# Design review: a minibinder for Bacteroides RelE

The target is the addiction module toxin RelE from Bacteroides.

Target sequence: MVREAVKFQFSDDFKVAFKRLLKKYRTLKQDLLKVMDEIQESPSEVGVPLFATVRKMRMAISAKGRGKSGSARLILSLYQQEGIVFFLFIYDKNEMENVSDEFIKEILKDMEDAEN

Starting binder sequence: NNGEIEYVTLMLRNATKDKLVKEVEVELEDKKKIREELIKMAKIAEELAKKGERPIIYIEFPNGDIHGIDWRELLAQQQ

Co-folded model of the target and the binder:
């Protein structure tokens, strides 16, 4: 259970949003890897539940050099028994306050259809 | 895919220090080289772990998927 290798997959919406933010914040890949380290070591403890398997967590944007006001939000789905994490979406809190459950559900549906 | 060579990226991170320790690109089809480089990273990870640090090894595939690698298990299989 503990220390099992985690497989990280990324939705198309996540990739598009991440690429856009990366143009603005050049160190964002390192910021994401730091979050992935945390998930790899304690997958059941990351983020706050939203619904079903979906969780929301904060990610510091180190290029801003700020605390919580300079952070991104990650939306992810955790399948702990399978050892899989789906990164569904990412956004800068300064640009967007929140995302709807319906938007997240559409991303999940698209990922499940592509996986099959 | 259209005659292009696909690569994996192997990464060793030190989570304690939030630092990328080593990064290597290897051709996806060169399974022997991938294994060799992962074993090299696992040996470094073992030394970091002896110091109480938290090494983590990742492999990133061409489609963007990233898998964590259990470096302790990899070393156990080699011995």
């Amino acid at each position: 259970m503990v220390r099992e290798a985690v497989k990280f997959q990324f939705s198309d919406d996540f990739k598009v949003a991440f690429k856009r933010l990366l143009k603005k914040y050049r160190t964002l890949k390192q910021d994401l890897l730091k979050v992935m380290d945390e998930i790899q070591e304690s997958p059941s403890e990351v983020g706050v539940p939203l619904f079903a398997t979906v969780r929301k967590m904060r990610m510091a944007i180190s290029a801003k050099g700020r605390g919580k006001s300079g952070s991104a939000r990650l939306i992810l789905s955790l399948y702990q028994q399978e050892g899989i994490v789906f990164f569904l979406f990412i956004y800068d809190k300064n640009e967007m306050e929140n995302v709807s459950d319906e938007f997240i559900k559409e991303i999940l549906k698209d990922m499940e259809d592509a996986e099959n | 895919n259209n005659g292009e060579i696909e690569y994996v990226t192997l990464m060793l991170r030190n989570a304690t220090k939030d630092k990328l320790v080593k990064e290597v690109e290897v051709e996806l089809e060169d399974k022997k080289k991938i294994r060799e480089e992962l074993i090299k990273m696992a040996k470094i990870a073992e030394e970091l772990a002896k110091k109480g640090e938290r090494p983590i090894i990742y492999i990133e595939f061409p489609n963007g998927d990233i898998h964590g690698i259990d470096w302790r298990e990899l070393l156990a299989q080699q011995q």

All structures and outcomes here are computed rather than measured, and real binding may differ.

## 1. D18N

The binder's D18, on strand 2, rests against target K34. With D18N introduced, predicted affinity holds about steady, and the starting design remains the running best.

N18 still meets K34 and adds a backbone hydrogen bond to target Q30, while binder M11 and Y58 lose touch with target L33 and F8, respectively. The charge at position 18 seems dispensable when size and shape are preserved.

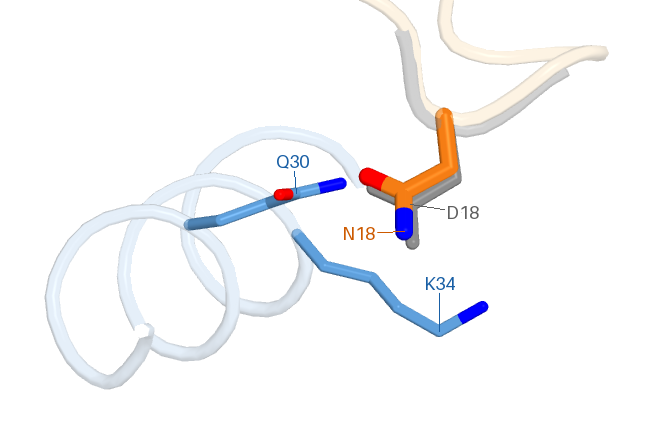
D18N beside target Q30 and K34, with the old side chain in gray, the new one in orange and target residues in blue. Only one of the repeated predictions is pictured each time, with dashes for its possible hydrogen bonds; the discussion ignores those that don't recur across predictions.

## 2. G68K

The binder's G68, on strand 4, pairs its backbone with that of target V6. G68K is predicted to make binding far worse and is dropped.

The mutant cannot be placed reliably on the target, so its contacts are unknown. A long, charged side chain probably does not fit where the two backbones come together.

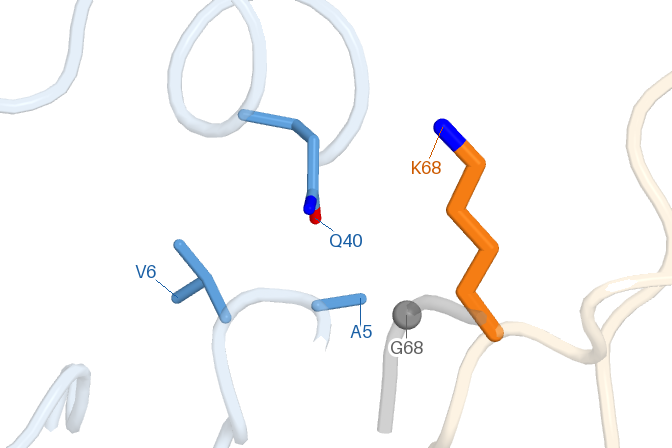
G68K with target A5, V6 and Q40.

## 3. G68A

G68A adds a methyl group to the same binder glycine, whose only contact is the backbone hydrogen bond with target V6. Under this change, the modelled interaction is favoured, and the mutant becomes the running best.

A68 keeps the hydrogen bond and also touches target A5. The methyl likely fills a small space, and alanine may also steady the strand, being less flexible than glycine.

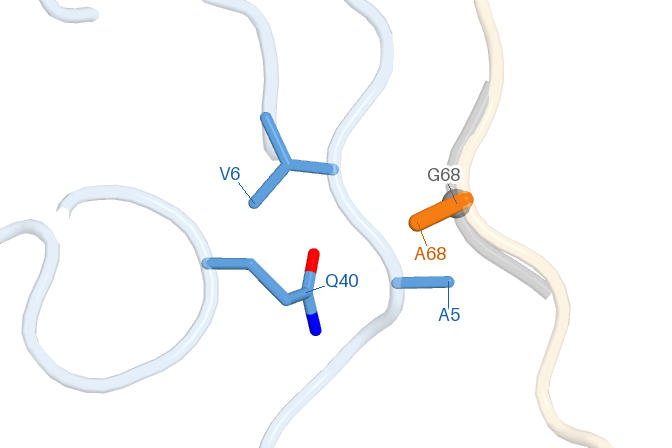
G68A with target A5, V6 and Q40.

## 4. R54K

R54, in a binder loop, lies against target E41 and forms a salt bridge with it. The R54K mutant keeps roughly the predicted strength of the running best and is not adopted.

K54 still touches E41 but makes no salt bridge, and binder D18 now sits near the like charge of target D37. The lost bridge appears to contribute little.

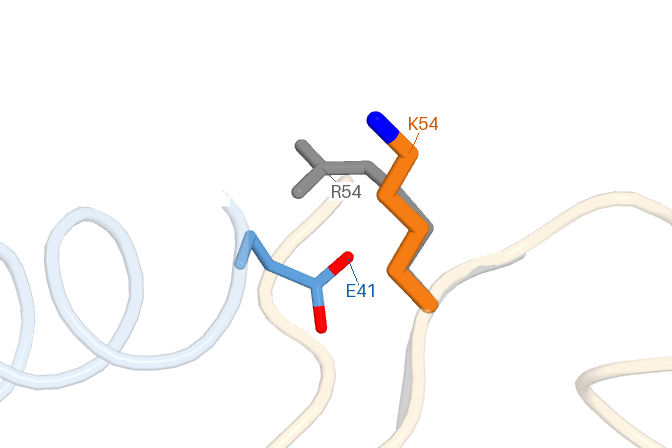
R54K beside target E41.

## 5. N63Q/D65Q/H67Q

The backbone of binder loop residue N63 hydrogen-bonds to target K15. On strand 4, D65 grazes target F8 and Q9, and H67 leans on target K7. With all three changed to glutamine, predicted affinity falls sharply, and the running best stands.

No dependable bound arrangement emerges. Disturbing the strand that pairs with the target is a plausible cause, but no single change can be blamed.

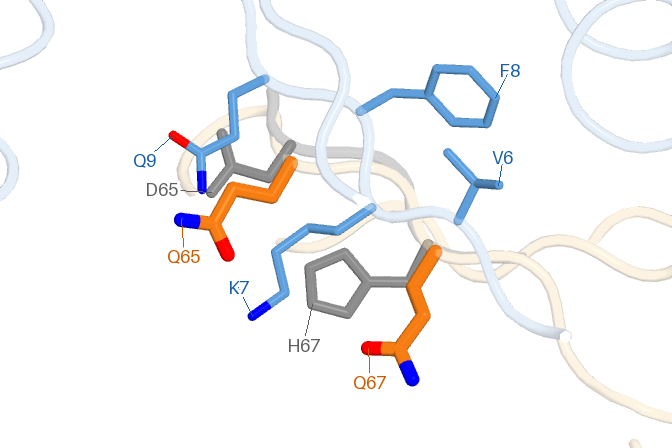
D65Q and H67Q along target V6, K7, F8 and Q9.

## 6. R54K/I66L/A68T

Binder R54 bridges to target E41. On strand 4, I66 pairs with the backbone of target F8 and sits against target F10 and M36, while A68 pairs with target V6 and touches A5. Together, the changes make predicted binding far worse and are set aside.

K54 loses the salt bridge, and L66 keeps the contacts of isoleucine. T68 retains the pairing, presses on target Q40 and adds hydrogen bonds to Q40 and the V6 backbone. Since R54K alone is neutral, suspicion falls on leucine's different shape or threonine's extra bulk. Added hydrogen bonds are no assurance of a better fit.

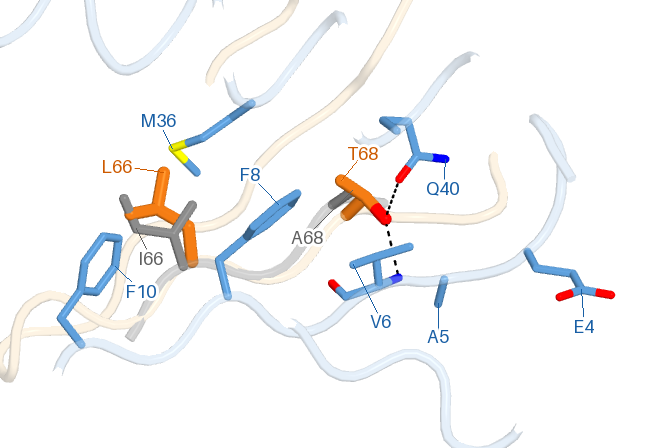
I66L and A68T with target residues including V6, F8, F10, M36 and Q40.

## 7. Y7M/R54K/H67L

Binder Y7, on strand 1, has no consistent target contact, R54 bridges to target E41, and H67 lies against target K7. Under these changes, the predicted interaction is favoured, and all three enter the running best.

M7 also makes no consistent contact, K54 only brushes E41, and L67 stays on K7. Binder D65 gains a hydrogen bond to target Q9, while I56, Y58 and A68 each lose a contact, with target E41, the M36 backbone and A5, respectively. Leucine may suit both the strand and the hydrocarbon stem of K7, but its effect is not isolated, and the contacts do not clearly explain the gain.

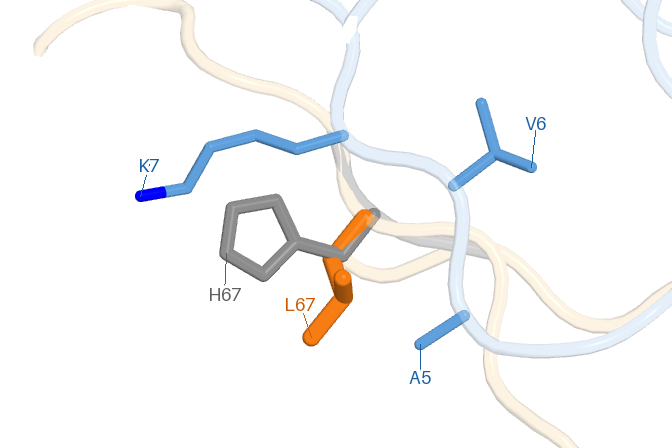
H67L beside target A5, V6 and K7.

## 8. D18W

In the running best, binder D18 touches target K34 and lies near the negative charge of target D37. The D18W mutant loses a great deal of predicted strength and is discarded.

W18 still touches K34, and the like-charge pairing is gone, so the contacts do not account for the loss. A large aromatic ring may simply be ill suited to this polar spot.

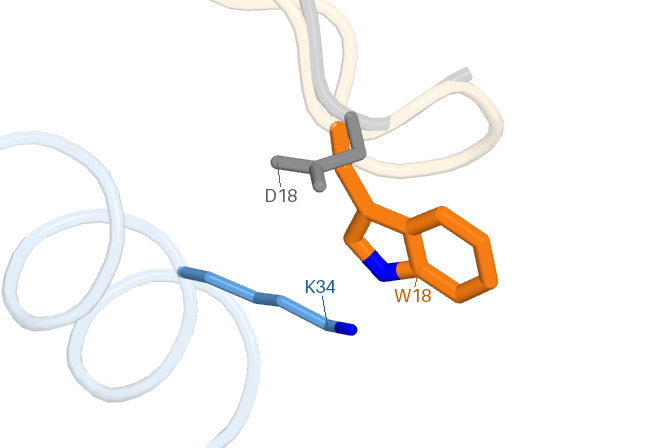
D18W beside target K34.

## 9. D18W/K54E/I56H/N63W

Binder D18 meets target K34, K54 skims target E41, I56 on strand 3 covers target D37 and Q40, and the N63 backbone bonds to target K15. With these changes introduced, computed affinity drops steeply, and none is kept.

W18 and W63 preserve the K34 and K15 contacts. H56 adds hydrogen bonds to Q40 and E41, while E54 brings a negative charge close to E41. That repulsion may hurt, but D18W alone already causes a large loss, so the other changes cannot be judged.

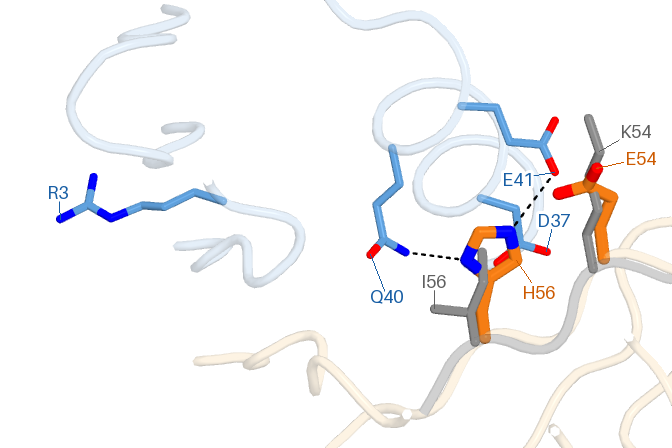
I56H and K54E with target R3, D37, Q40 and E41.

## 10. R13E/E60Y/D70N

Binder R13, on strand 1, lies across target L33 and D37 and forms a salt bridge with D37. E60, on strand 3, bridges to target K29, and loop residue D70 has no consistent contact. The combination is expected to bind far worse, leaving the running best unchanged.

The mutant's position on the target is uncertain. A likely reason is that it gives up both salt bridges and points an acid at D37, though the individual costs are unresolved.

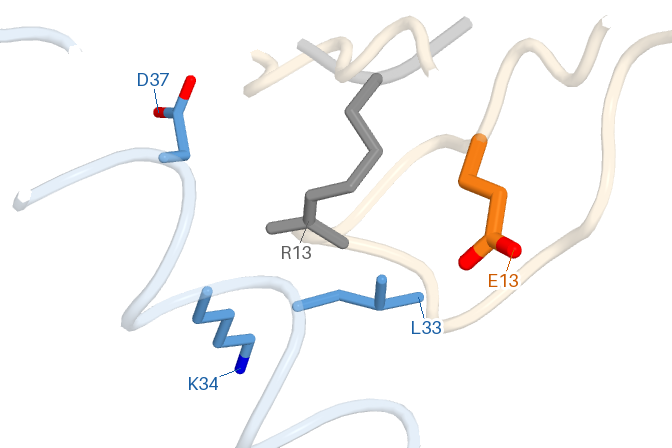
R13E with target L33, K34 and D37.

## 11. G3E/D18N/Q78I

Binder G3, in a loop, and Q78, on helix 2, make no lasting target contact, whereas D18 sits by target K34 and D37. Under these changes, the modelled interaction is essentially unaffected, and the running best stays.

E3 and I78 remain outside the interface, N18 keeps K34, and binder Y58 regains its hydrogen bond to the backbone of target M36. The two positions near the chain ends appear tolerant.

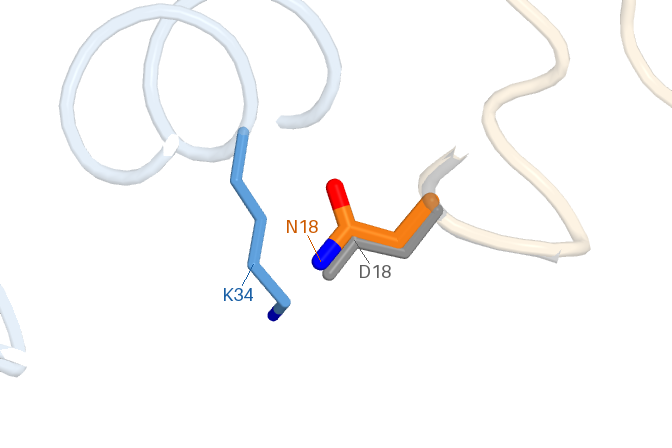
D18N beside target K34.

## 12. D18N

D18N alone now removes the binder charge next to target K34 and D37 in the running best. Predicted strength stays about the same, and the change is not adopted here.

N18 touches K34 without facing D37 with a like charge. Relief of that repulsion may be minor, or offset by lost attraction to the lysine.

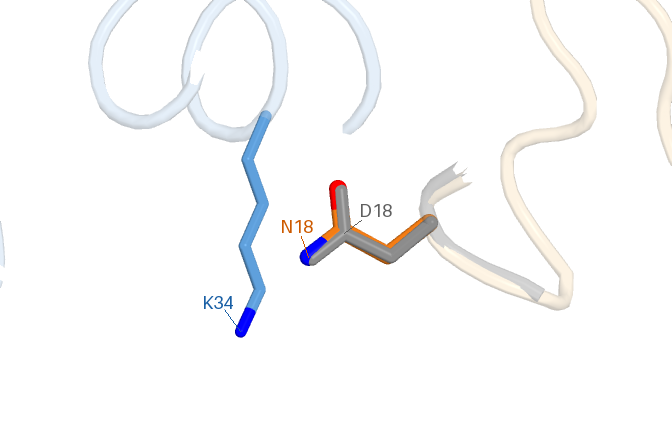
D18N with target K34.

## 13. Y58W

Binder Y58, on strand 3, rests on target M36 and hydrogen-bonds to target D37, including its backbone. With Y58W introduced, predicted affinity falls a long way, so tyrosine stays.

W58 reaches target F8 and Q40 as well as M36 and still bonds to D37, but no longer to its backbone. Binder D65 also loses its bond to target Q9. The site seems to prefer tyrosine's size and hydroxyl placement over a broader ring.

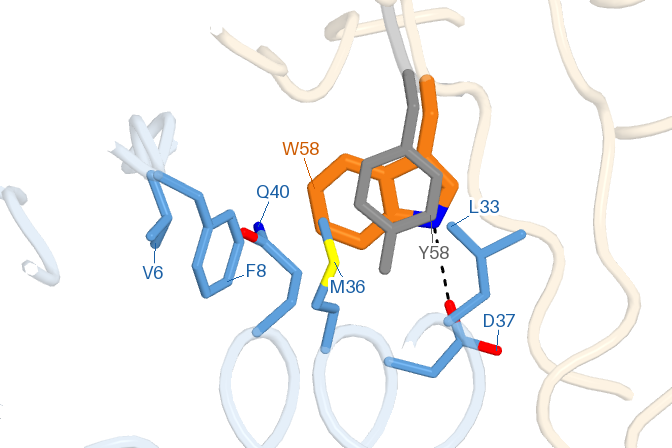
Y58W among target V6, F8, L33, M36, D37 and Q40.

## 14. A68P

Binder A68 holds the backbone pairing with target V6. A68P makes modelled binding far worse and is rejected.

P68 touches target A5, V6 and Q40, but the backbone hydrogen bond disappears, as does the bond from binder D65 to target Q9. Proline has no amide hydrogen and distorts strands, which probably outweighs its added packing.

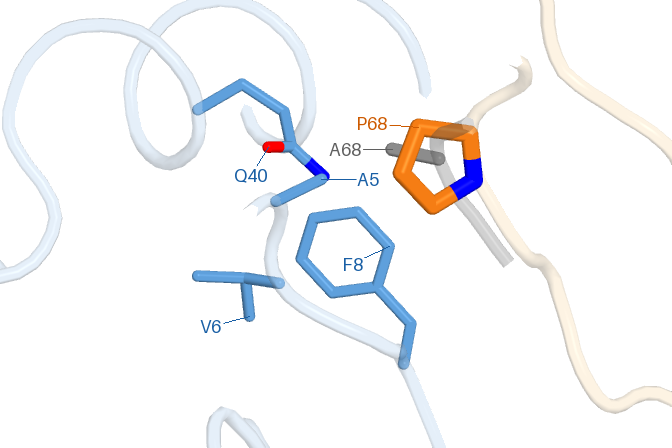
A68P with target A5, V6, F8 and Q40.

## 15. D18N/I56S/D70N/Q78A

Binder D18 sits by target K34 and D37, and I56 lies against target D37 and Q40. Binder D70 and Q78 have no consistent contacts. Under these changes, the predicted interaction is favoured, and all four pass into the running best.

S56 hydrogen-bonds to D37, and binder Y58 gains packing against target L33 and Q40 plus a hydrogen bond to Q40. N18 keeps K34, N70 just grazes target R3, E4 and A5, and A78 stays clear. A small polar residue at 56 plausibly suits D37 and lets Y58 settle in. D18N alone is neutral, but the other three changes are not separated.

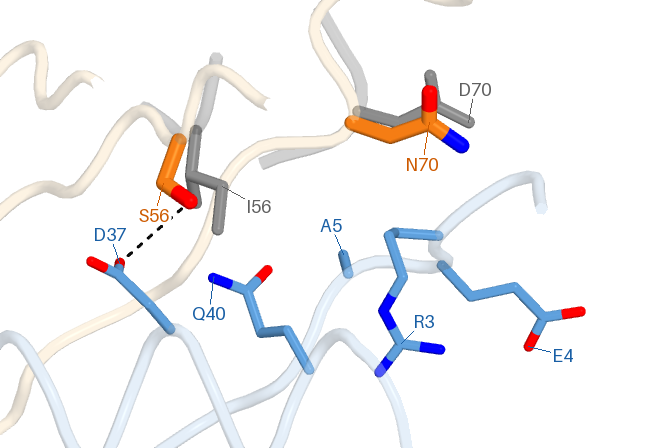
I56S and D70N with target R3, E4, A5, D37 and Q40.

## 16. R13L

Binder R13 lies on target L33 and forms a salt bridge with target D37. The R13L mutant loses predicted strength against the running best, so arginine is retained.

L13 touches target Q30 and L33 but cannot form the bridge. Binder M11, A15 and N18 lose target L33, D37 and K34, respectively. N18 instead bonds to target D31 and S62, and binder L20 meets Q30. The rearrangement suggests that the salt bridge helps align this side of the binder on the target helix.

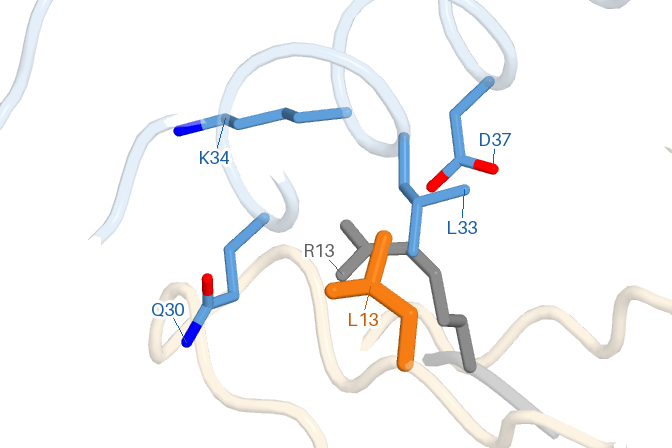
R13L with target Q30, L33, K34 and D37.

## The resulting design

Mutant 15 is the overall best. It carries Y7M/D18N/R54K/I56S/H67L/G68A/D70N/Q78A and is predicted to bind far better than the start, with a confidently modelled interface.

Final binder sequence: NNGEIEMVTLMLRNATKNKLVKEVEVELEDKKKIREELIKMAKIAEELAKKGEKPSIYIEFPNGDILAINWRELLAQAQ

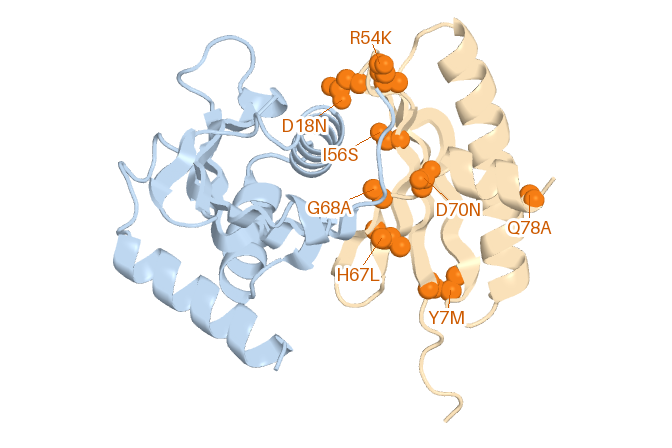
The final complex, with the target in pale blue, the binder in pale orange and side chains that differ from the start as orange spheres.

## What the predictions favour

The predictions favour a binder strand paired with the target's, through the backbones of binder I66 and A68 and target F8 and V6. Alanine does best at 68, apparently supplying just enough bulk. Isoleucine at 66 provides hydrophobic packing on target F8, F10 and M36, and leucine at 67, over target K7, belongs to an improved combination.

Against the target helix, they favour tyrosine at binder position 58 and arginine at 13, both engaging target L33 and D37. Serine at 56 also bonds to D37, although its support comes only from a combined mutant. Binder E60 keeps a salt bridge to target K29 but is never changed alone. Position 18 accepts aspartate or asparagine, and 54 accepts arginine or lysine.

The predictions argue against lysine or proline at binder position 68, tryptophan at 18 or 58, and giving up the positive charge at 13. I66L, A68T, K54E and glutamines at 63, 65 and 67 also warrant caution, though they appear only in combinations that fare poorly.